The surface this nanobody comes to cover is a patch of β-strands and adjoining loops on a CUB domain of rat cubilin.

Target sequence: CGGTVYIHDADSDGYLTSPNYPANYPQHAECIWILEAPPGRSIQLQFEDQFNIEDTPNCSVSYLELRDGANSNARLVSKLCGHTLPHSWVSSRERIYLKFHTDGGSSYMGFKAKYSIA

Starting nanobody: QLQLVESGGGLVQAGGSMRLSCAASGTISDEYAGWHRQAPGKQRELVAKIVNGGTYYDDSVKGRFTISRDNTKNTVYLQMNSLKVEDTAVYYCAALSLYHRGKLYWGQGTQVTVSS

Predicted structure:
């Protein structure tokens, strides 16, 4: 899981999911995605269907981390867990960092995110 | 369903100015609004955008073009100054709807022709 996704033109939509989606995600996963659009463009991220990552205080066990930029030092947008489908979001520039981290505990369906160029 | 209608295009001499307007039929999201253009034989390219209150410009228009919005009128503007022949294109407005969770809408375009 993970890797760099190059989005080459404005009509290319795609999906990222937790491993095994729509089945439950594995424990001890660490997936890092970098999405890259053409220079100057923004990336839209929309969550679809079901979102369910183990709900813990501060998402301390399992989470989807979203950053506005190309690496783990980019501005943190959100750290997501629980049962609520997250709102859509649009990056400020051409790169998004996504990290899906799971640790010991209960597993759930995870997430499905559609990406597109804005 | 959100509809976007561009206006203000036309013929202008090089060095001139023009203001484009994009009227939306409903409330647009604060997250994204943008102007794109497509010259004959080229792909549609970004001109300027507003993302979460920040403005961004293609290098070819920096210092000459200004994007703005008026939320009370549901309108996005592009002020174009010091126009060049290479600015000739169809200009398209794009915006996200406030109510449809990130759906991006596009206008039909307005022609801008810059003559030397």

Every structure here, and every rise, fall or lack of change in binding, is a computed estimate rather than a measurement. Residues are numbered sequentially along each chain, not by an antibody scheme. All mutations are in the binder, and each variant is made from the parent, the best design so far. The starting design has no reliably modelled position on the target.

What does leucine 98 to valine, in CDR3, do?

Result: Computed binding goes down. Neither version docks convincingly, so contacts cannot explain the cost of the shorter side chain.

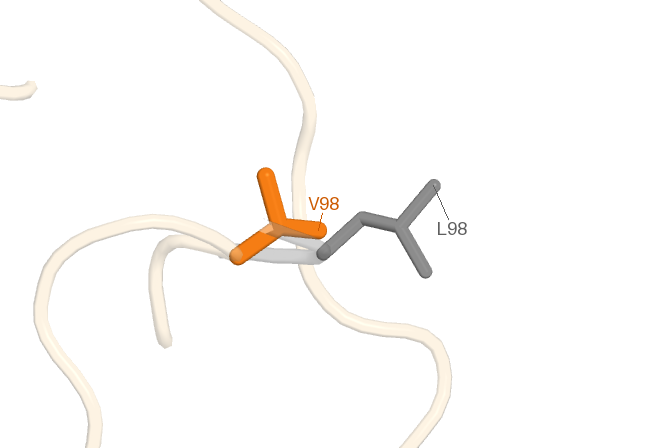
Leucine 98 to valine, old side chain gray and new orange, with no target residue (blue in other close-ups) near enough to draw. Dashes in these pictures mark polar contacts in a single prediction; the discussion ignores those that don't recur across predictions.

What about tyrosine 56 to serine in CDR2, with leucine 96 to arginine, arginine 101 to tyrosine and glycine 102 to histidine in CDR3?

Result: Predicted binding is weaker. The set moves a positive charge along CDR3, but the pose stays uncertain and no mutation can be singled out.

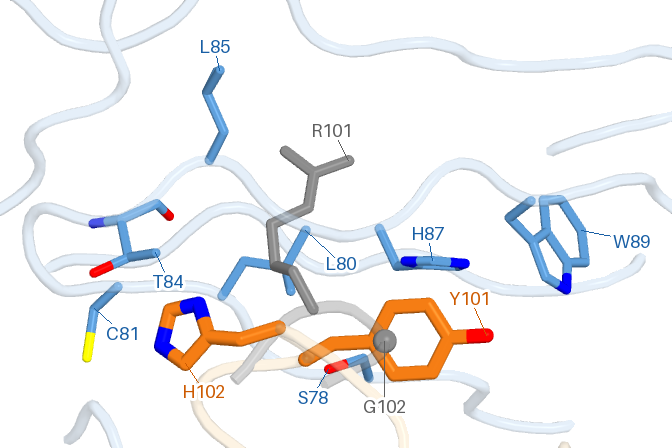
Arginine 101 to tyrosine and glycine 102 to histidine, with target Leu85, His87 and Trp89.

How does glutamate 31 to tyrosine, in CDR1, fare alongside leucine 96 to phenylalanine and glycine 102 to serine?

Result: The combination lowers computed binding. Despite the added aromatic surface, no dependable interface appears.

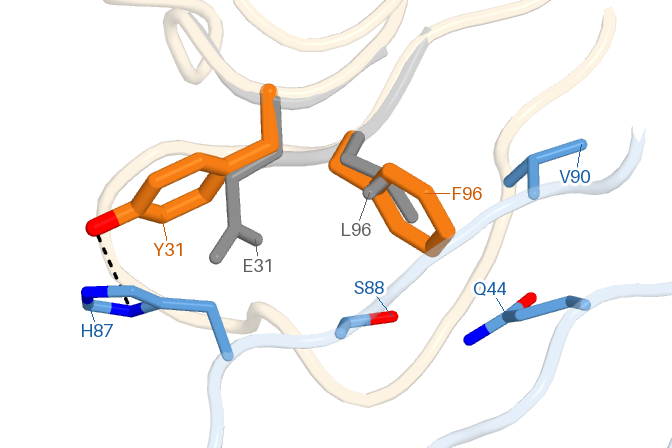
Glutamate 31 to tyrosine and leucine 96 to phenylalanine, with target Gln44, His87, Ser88 and Val90.

What follows from tyrosine 99 to glutamate, in CDR3?

Result: With an acid replacing the ring, predicted binding weakens. The placement is too uncertain to show why.

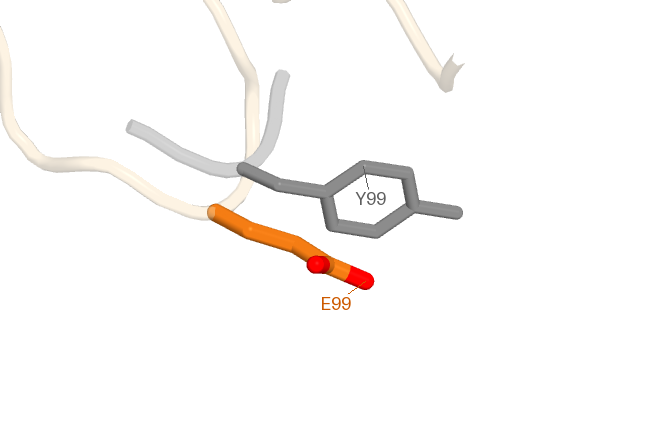
Tyrosine 99 to glutamate, with no target residue close enough to show.

And tyrosine 56 to glutamine?

Result: Computed binding falls here too. A flexible amide replaces the ring, still without a trustworthy pose to interpret.

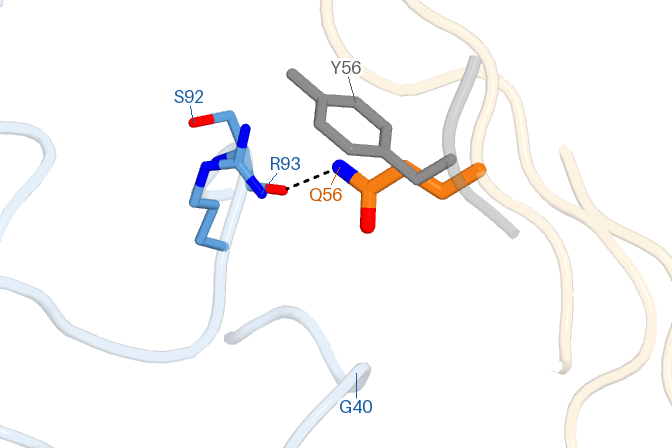
Tyrosine 56 to glutamine, with target Gly40, Ser92 and Arg93.

What happens with glutamate 31 to aspartate, tyrosine 99 to aspartate and, late in CDR3, leucine 104 to threonine?

Result: This more polar variant is predicted to bind more weakly. It finds no clear position, and the starting design remains the parent.

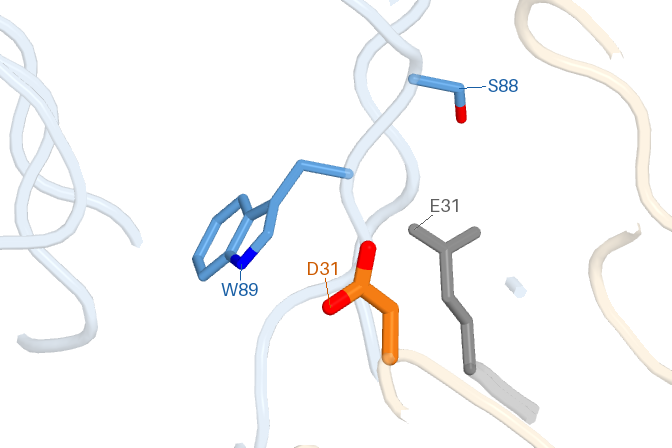
Glutamate 31 to aspartate, with target Ser88 and Trp89.

What does glutamate 31 to glutamine do?

Result: Computed binding goes up, and this variant becomes the parent. A credible pose emerges, with binder Gln31 hydrogen-bonding to the backbone and side chain of target Ser88. Glutamine keeps glutamate's length, sheds its charge and can donate hydrogen bonds, which may suit this spot.

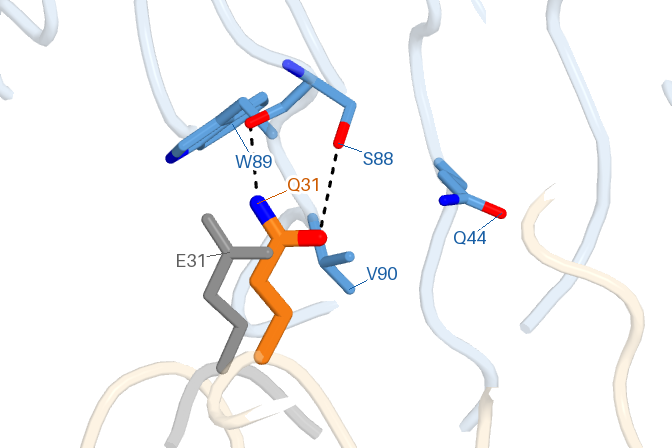
Glutamate 31 to glutamine, with target Gln44, Ser88, Trp89 and Val90.

How does leucine 98 to valine fare on this parent?

Result: Predicted binding is again weaker, so leucine stays. Neither side chain touches the target consistently, leaving the loss unexplained.

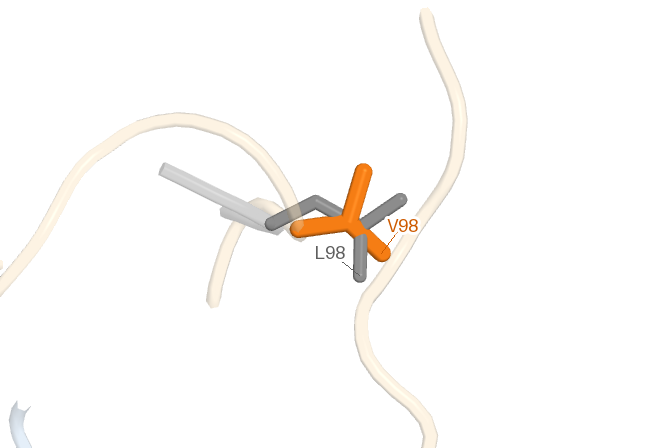
Leucine 98 to valine, with no target residue within drawing range.

What comes of tyrosine 32 to valine in CDR1, valine 51 to lysine in CDR2, glycine 102 to valine and leucine 104 to valine?

Result: Computed binding drops sharply, and the defined pose is lost. In the parent, binder Tyr32 and Leu104 rest against target Ala118, binder Val51 lies on target Val90 and Ser92, and binder Gly102 grazes target Gln44 and Gln46. Losing the ring or putting a charge into a packed site could each be responsible.

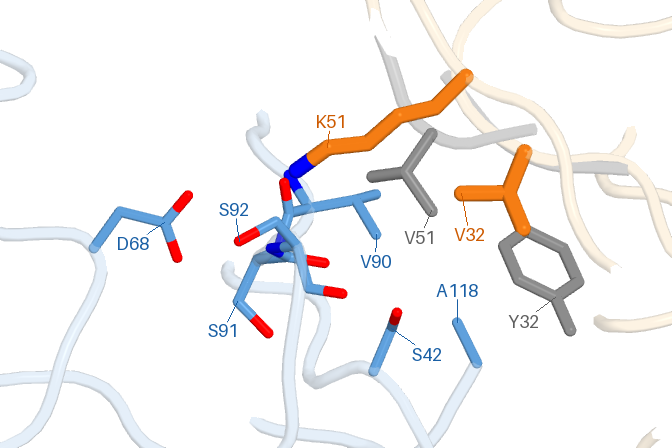
Valine 51 to lysine and tyrosine 32 to valine, with target Ser42, Val90, Ser92 and Ala118.

What about arginine 101 to asparagine?

Result: Predicted binding is stronger, and the mutation is carried forward. Both residues hydrogen-bond to target Gln46 through their own backbone, so the contacts do not explain the preference for a short, neutral side chain.

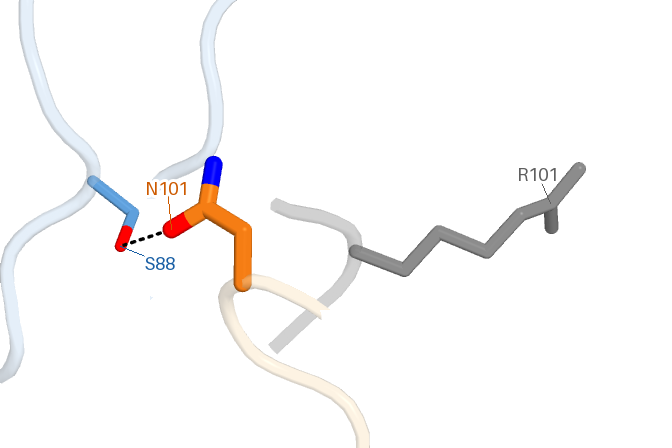
Arginine 101 to asparagine, with target Ser88.

What does tyrosine 56 to glutamine do in this setting?

Result: Computed binding goes down steeply. The tyrosine lies against target Ser92 and Arg93, whereas glutamine offers a hydrogen bond to the Ser92 backbone. Binder His36 loses its contact with target Arg41, as does binder Val51 with target Val90, and binder Gln31 trades the target's Ser88 side chain for its Val90 backbone. The new bonds apparently cannot repay the lost packing.

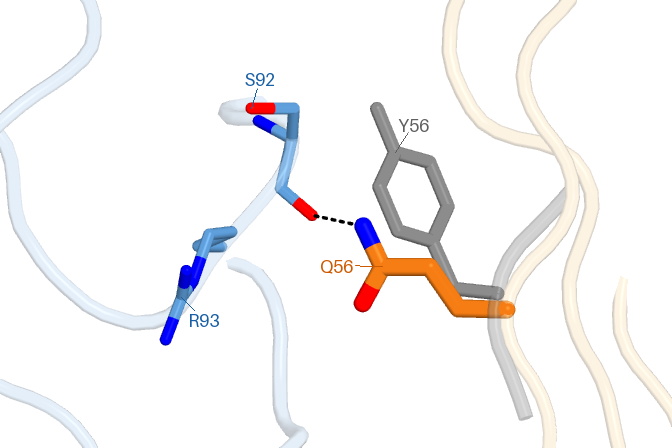
Tyrosine 56 to glutamine, with target Ser92 and Arg93.

What if tyrosine 56 to glutamine comes with glycine 54 to threonine, also in CDR2, leucine 98 to valine and leucine 104 to lysine?

Result: Predicted binding strengthens, and all four pass into the parent. Binder Gln56 now hydrogen-bonds to target Arg93 as well as the Ser92 backbone. Binder Lys104 keeps the packing against target Ala118 and adds a bond to its backbone, despite the like charge of target Arg41 nearby. Binder positions 54 and 98 make no lasting contact before or after.

Elsewhere, binder Leu46 replaces His36 against target Arg41, and binder Asn101 gains contacts with target Gln46 and Phe47, while hydrogen bonds from binder Gln31 to the target's Ser88 side chain and from binder Lys49 to its Ser92 backbone disappear. No mutation can take sole credit, but two that lower predicted binding alone are tolerated in this company.

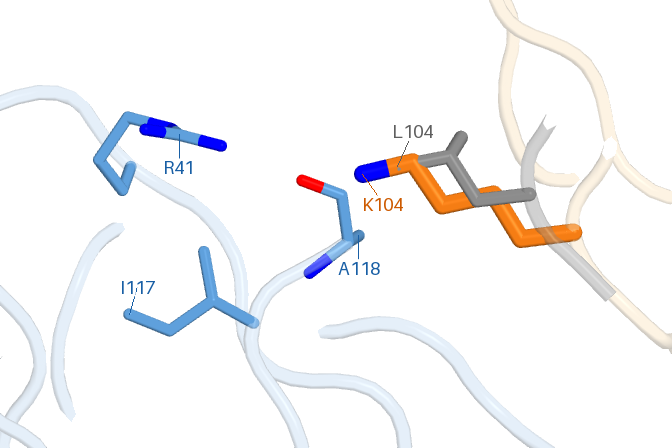
Leucine 104 to lysine, with target Arg41, Ile117 and Ala118.

What is the effect of lysine 103 to arginine, in CDR3?

Result: Computed binding is about the same, and the parent keeps lysine. Both are positively charged and only brush target Gln46, which probably explains the indifference.

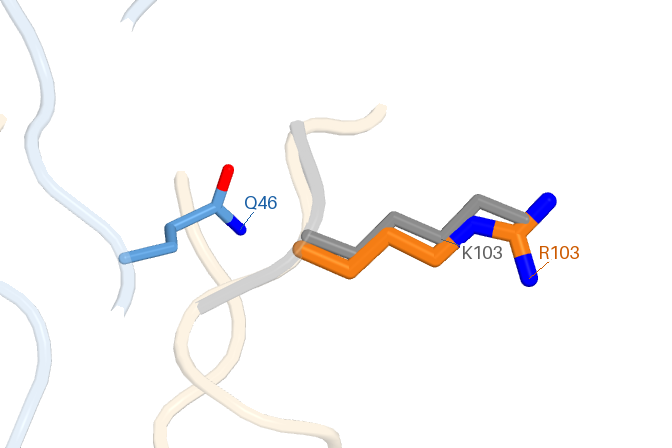
Lysine 103 to arginine, with target Gln46.

How does asparagine 52 to glycine, in CDR2, fare with leucine 96 to isoleucine and serine 97 to aspartate, in CDR3?

Result: Together they raise computed binding, giving a new parent. Binder Ile96 retains leucine's contact with target Gln44 and also reaches Val90 and Ala118, a plausible hydrophobic gain, though not tested alone. Binder position 52 gives up its hydrogen bond to the target's Val90 backbone, and position 97 has no steady partner either way.

The nanobody also shifts. Its Tyr32 meets target Ser42, and its Lys49 and Thr54 engage target Ser92, while its Gln31, Lys49 and Gln56 release the backbones of target Ser88, Gly40 and Ser92, respectively.

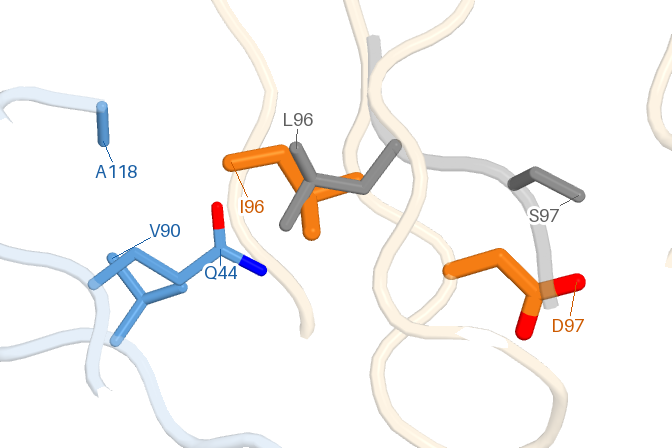
Leucine 96 to isoleucine and serine 97 to aspartate, with target Gln44, Val90 and Ala118.

What does valine 51 to tyrosine do?

Result: Predicted binding is much weaker. Valine sits against target Ser92, whereas tyrosine lies on target Val90. Although the CDR3 backbone gains hydrogen bonding, binder Thr54 leaves target Arg93 and binder Gln56 loses its bond to target Glu94. The bulky ring may be levering CDR2 off that loop.

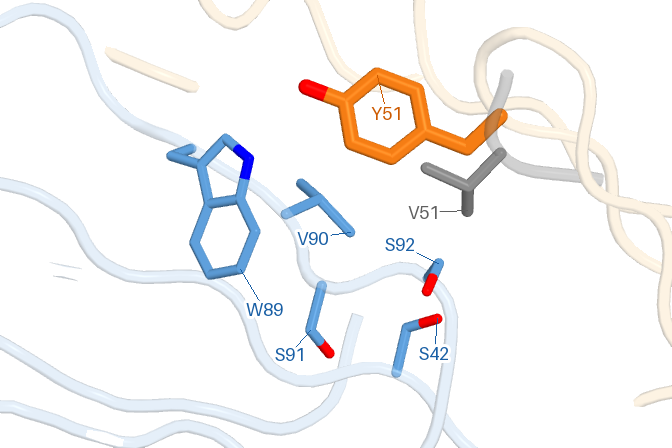
Valine 51 to tyrosine, with target Ser42, Val90 and Ser92.

What about tyrosine 32 to methionine, valine 98 to glutamate and tyrosine 99 to asparagine?

Result: Computed binding falls a long way, leaving no reliable pose. In the parent, binder Tyr32 covers target Ser42, Val90 and Ala118, while binder Val98 and Tyr99 hold target Ser88 and His87, respectively, through packing and backbone hydrogen bonds. Disturbing any of these could contribute.

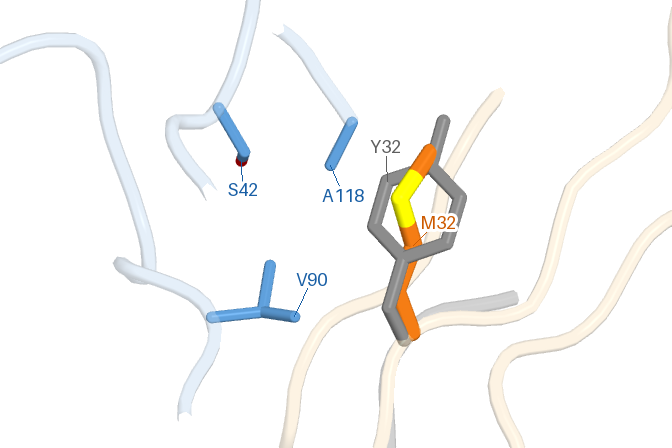
Tyrosine 32 to methionine, with target Ser42, Val90 and Ala118.

And tyrosine 32 to serine on its own?

Result: Predicted binding is far weaker, and the nanobody no longer docks convincingly. Serine is presumably too small to span target Ser42, Val90 and Ala118, and its hydroxyl seems no substitute for the ring.

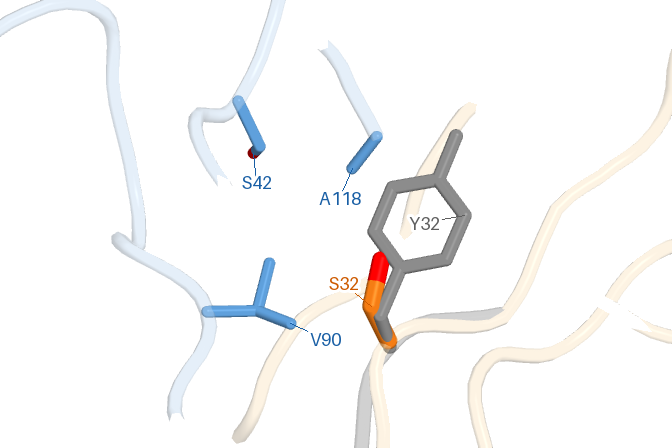
Tyrosine 32 to serine, with target Ser42, Val90 and Ala118.

What happens with threonine 54 to serine, valine 98 to phenylalanine, tyrosine 99 to glutamate and lysine 104 to arginine?

Result: Computed binding goes down sharply, and the placement becomes uncertain. The mutations alter side chains that lie against target Ser92, Arg93, Ser88 and His87, plus one that only skims Ala118. Their effects cannot be separated, though tyrosine 99 to glutamate is also unfavorable alone in the starting design.

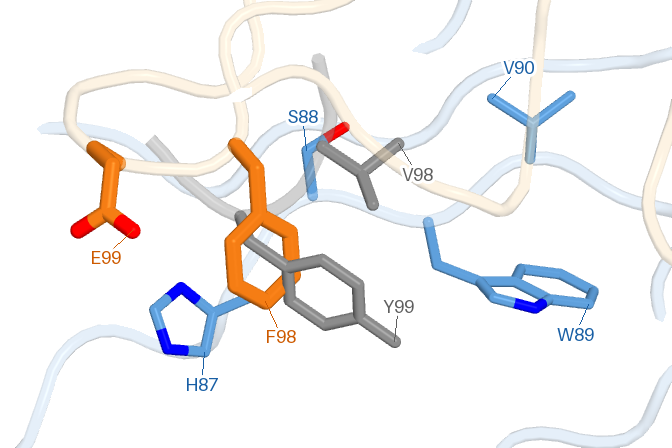
Valine 98 to phenylalanine and tyrosine 99 to glutamate, with target His87, Ser88, Trp89 and Val90.

The best design overall carries Gln31, Gly52, Thr54, Gln56, Ile96, Asp97, Val98, Asn101 and Lys104. Its predicted binding is far stronger than that of the starting design, and its interface is modelled with moderate confidence.

Final sequence: QLQLVESGGGLVQAGGSMRLSCAASGTISDQYAGWHRQAPGKQRELVAKIVGGTTQYDDSVKGRFTISRDNTKNTVYLQMNSLKVEDTAVYYCAAIDVYHNGKKYWGQGTQVTVSS

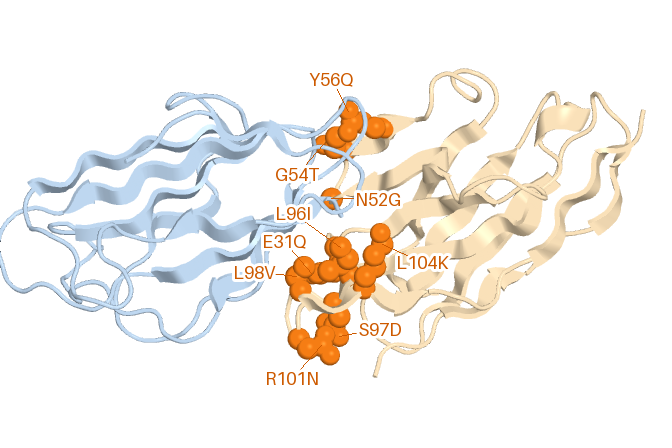
The final complex, target pale blue and binder pale orange, with side chains that differ from the start as orange spheres.

The predictions favor a binder that covers the target's hydrophobic Val90 and Ala118 with an aromatic ring at position 32 and a branched aliphatic side chain at 96, the ring being the better supported. In CDR2 they favor a compact Val51 and Thr54 against target Ser92, with Lys49 hydrogen-bonding to target Ser42 and Ser92. Binder Gln56 reaches target Glu94, but is favored over tyrosine only alongside other mutations. Framework Leu46 packs against target Arg41, and the CDR3 backbone at Val98, Tyr99 and Gly102 bonds to target Ser88, His87 and Gln44. Neutral amides are preferred to the original charged residues at binder positions 31 and 101, although neither is among the final design's main contacts.

The predictions argue against shrinking binder Tyr32, adding bulk at 51 or placing an acid at 99.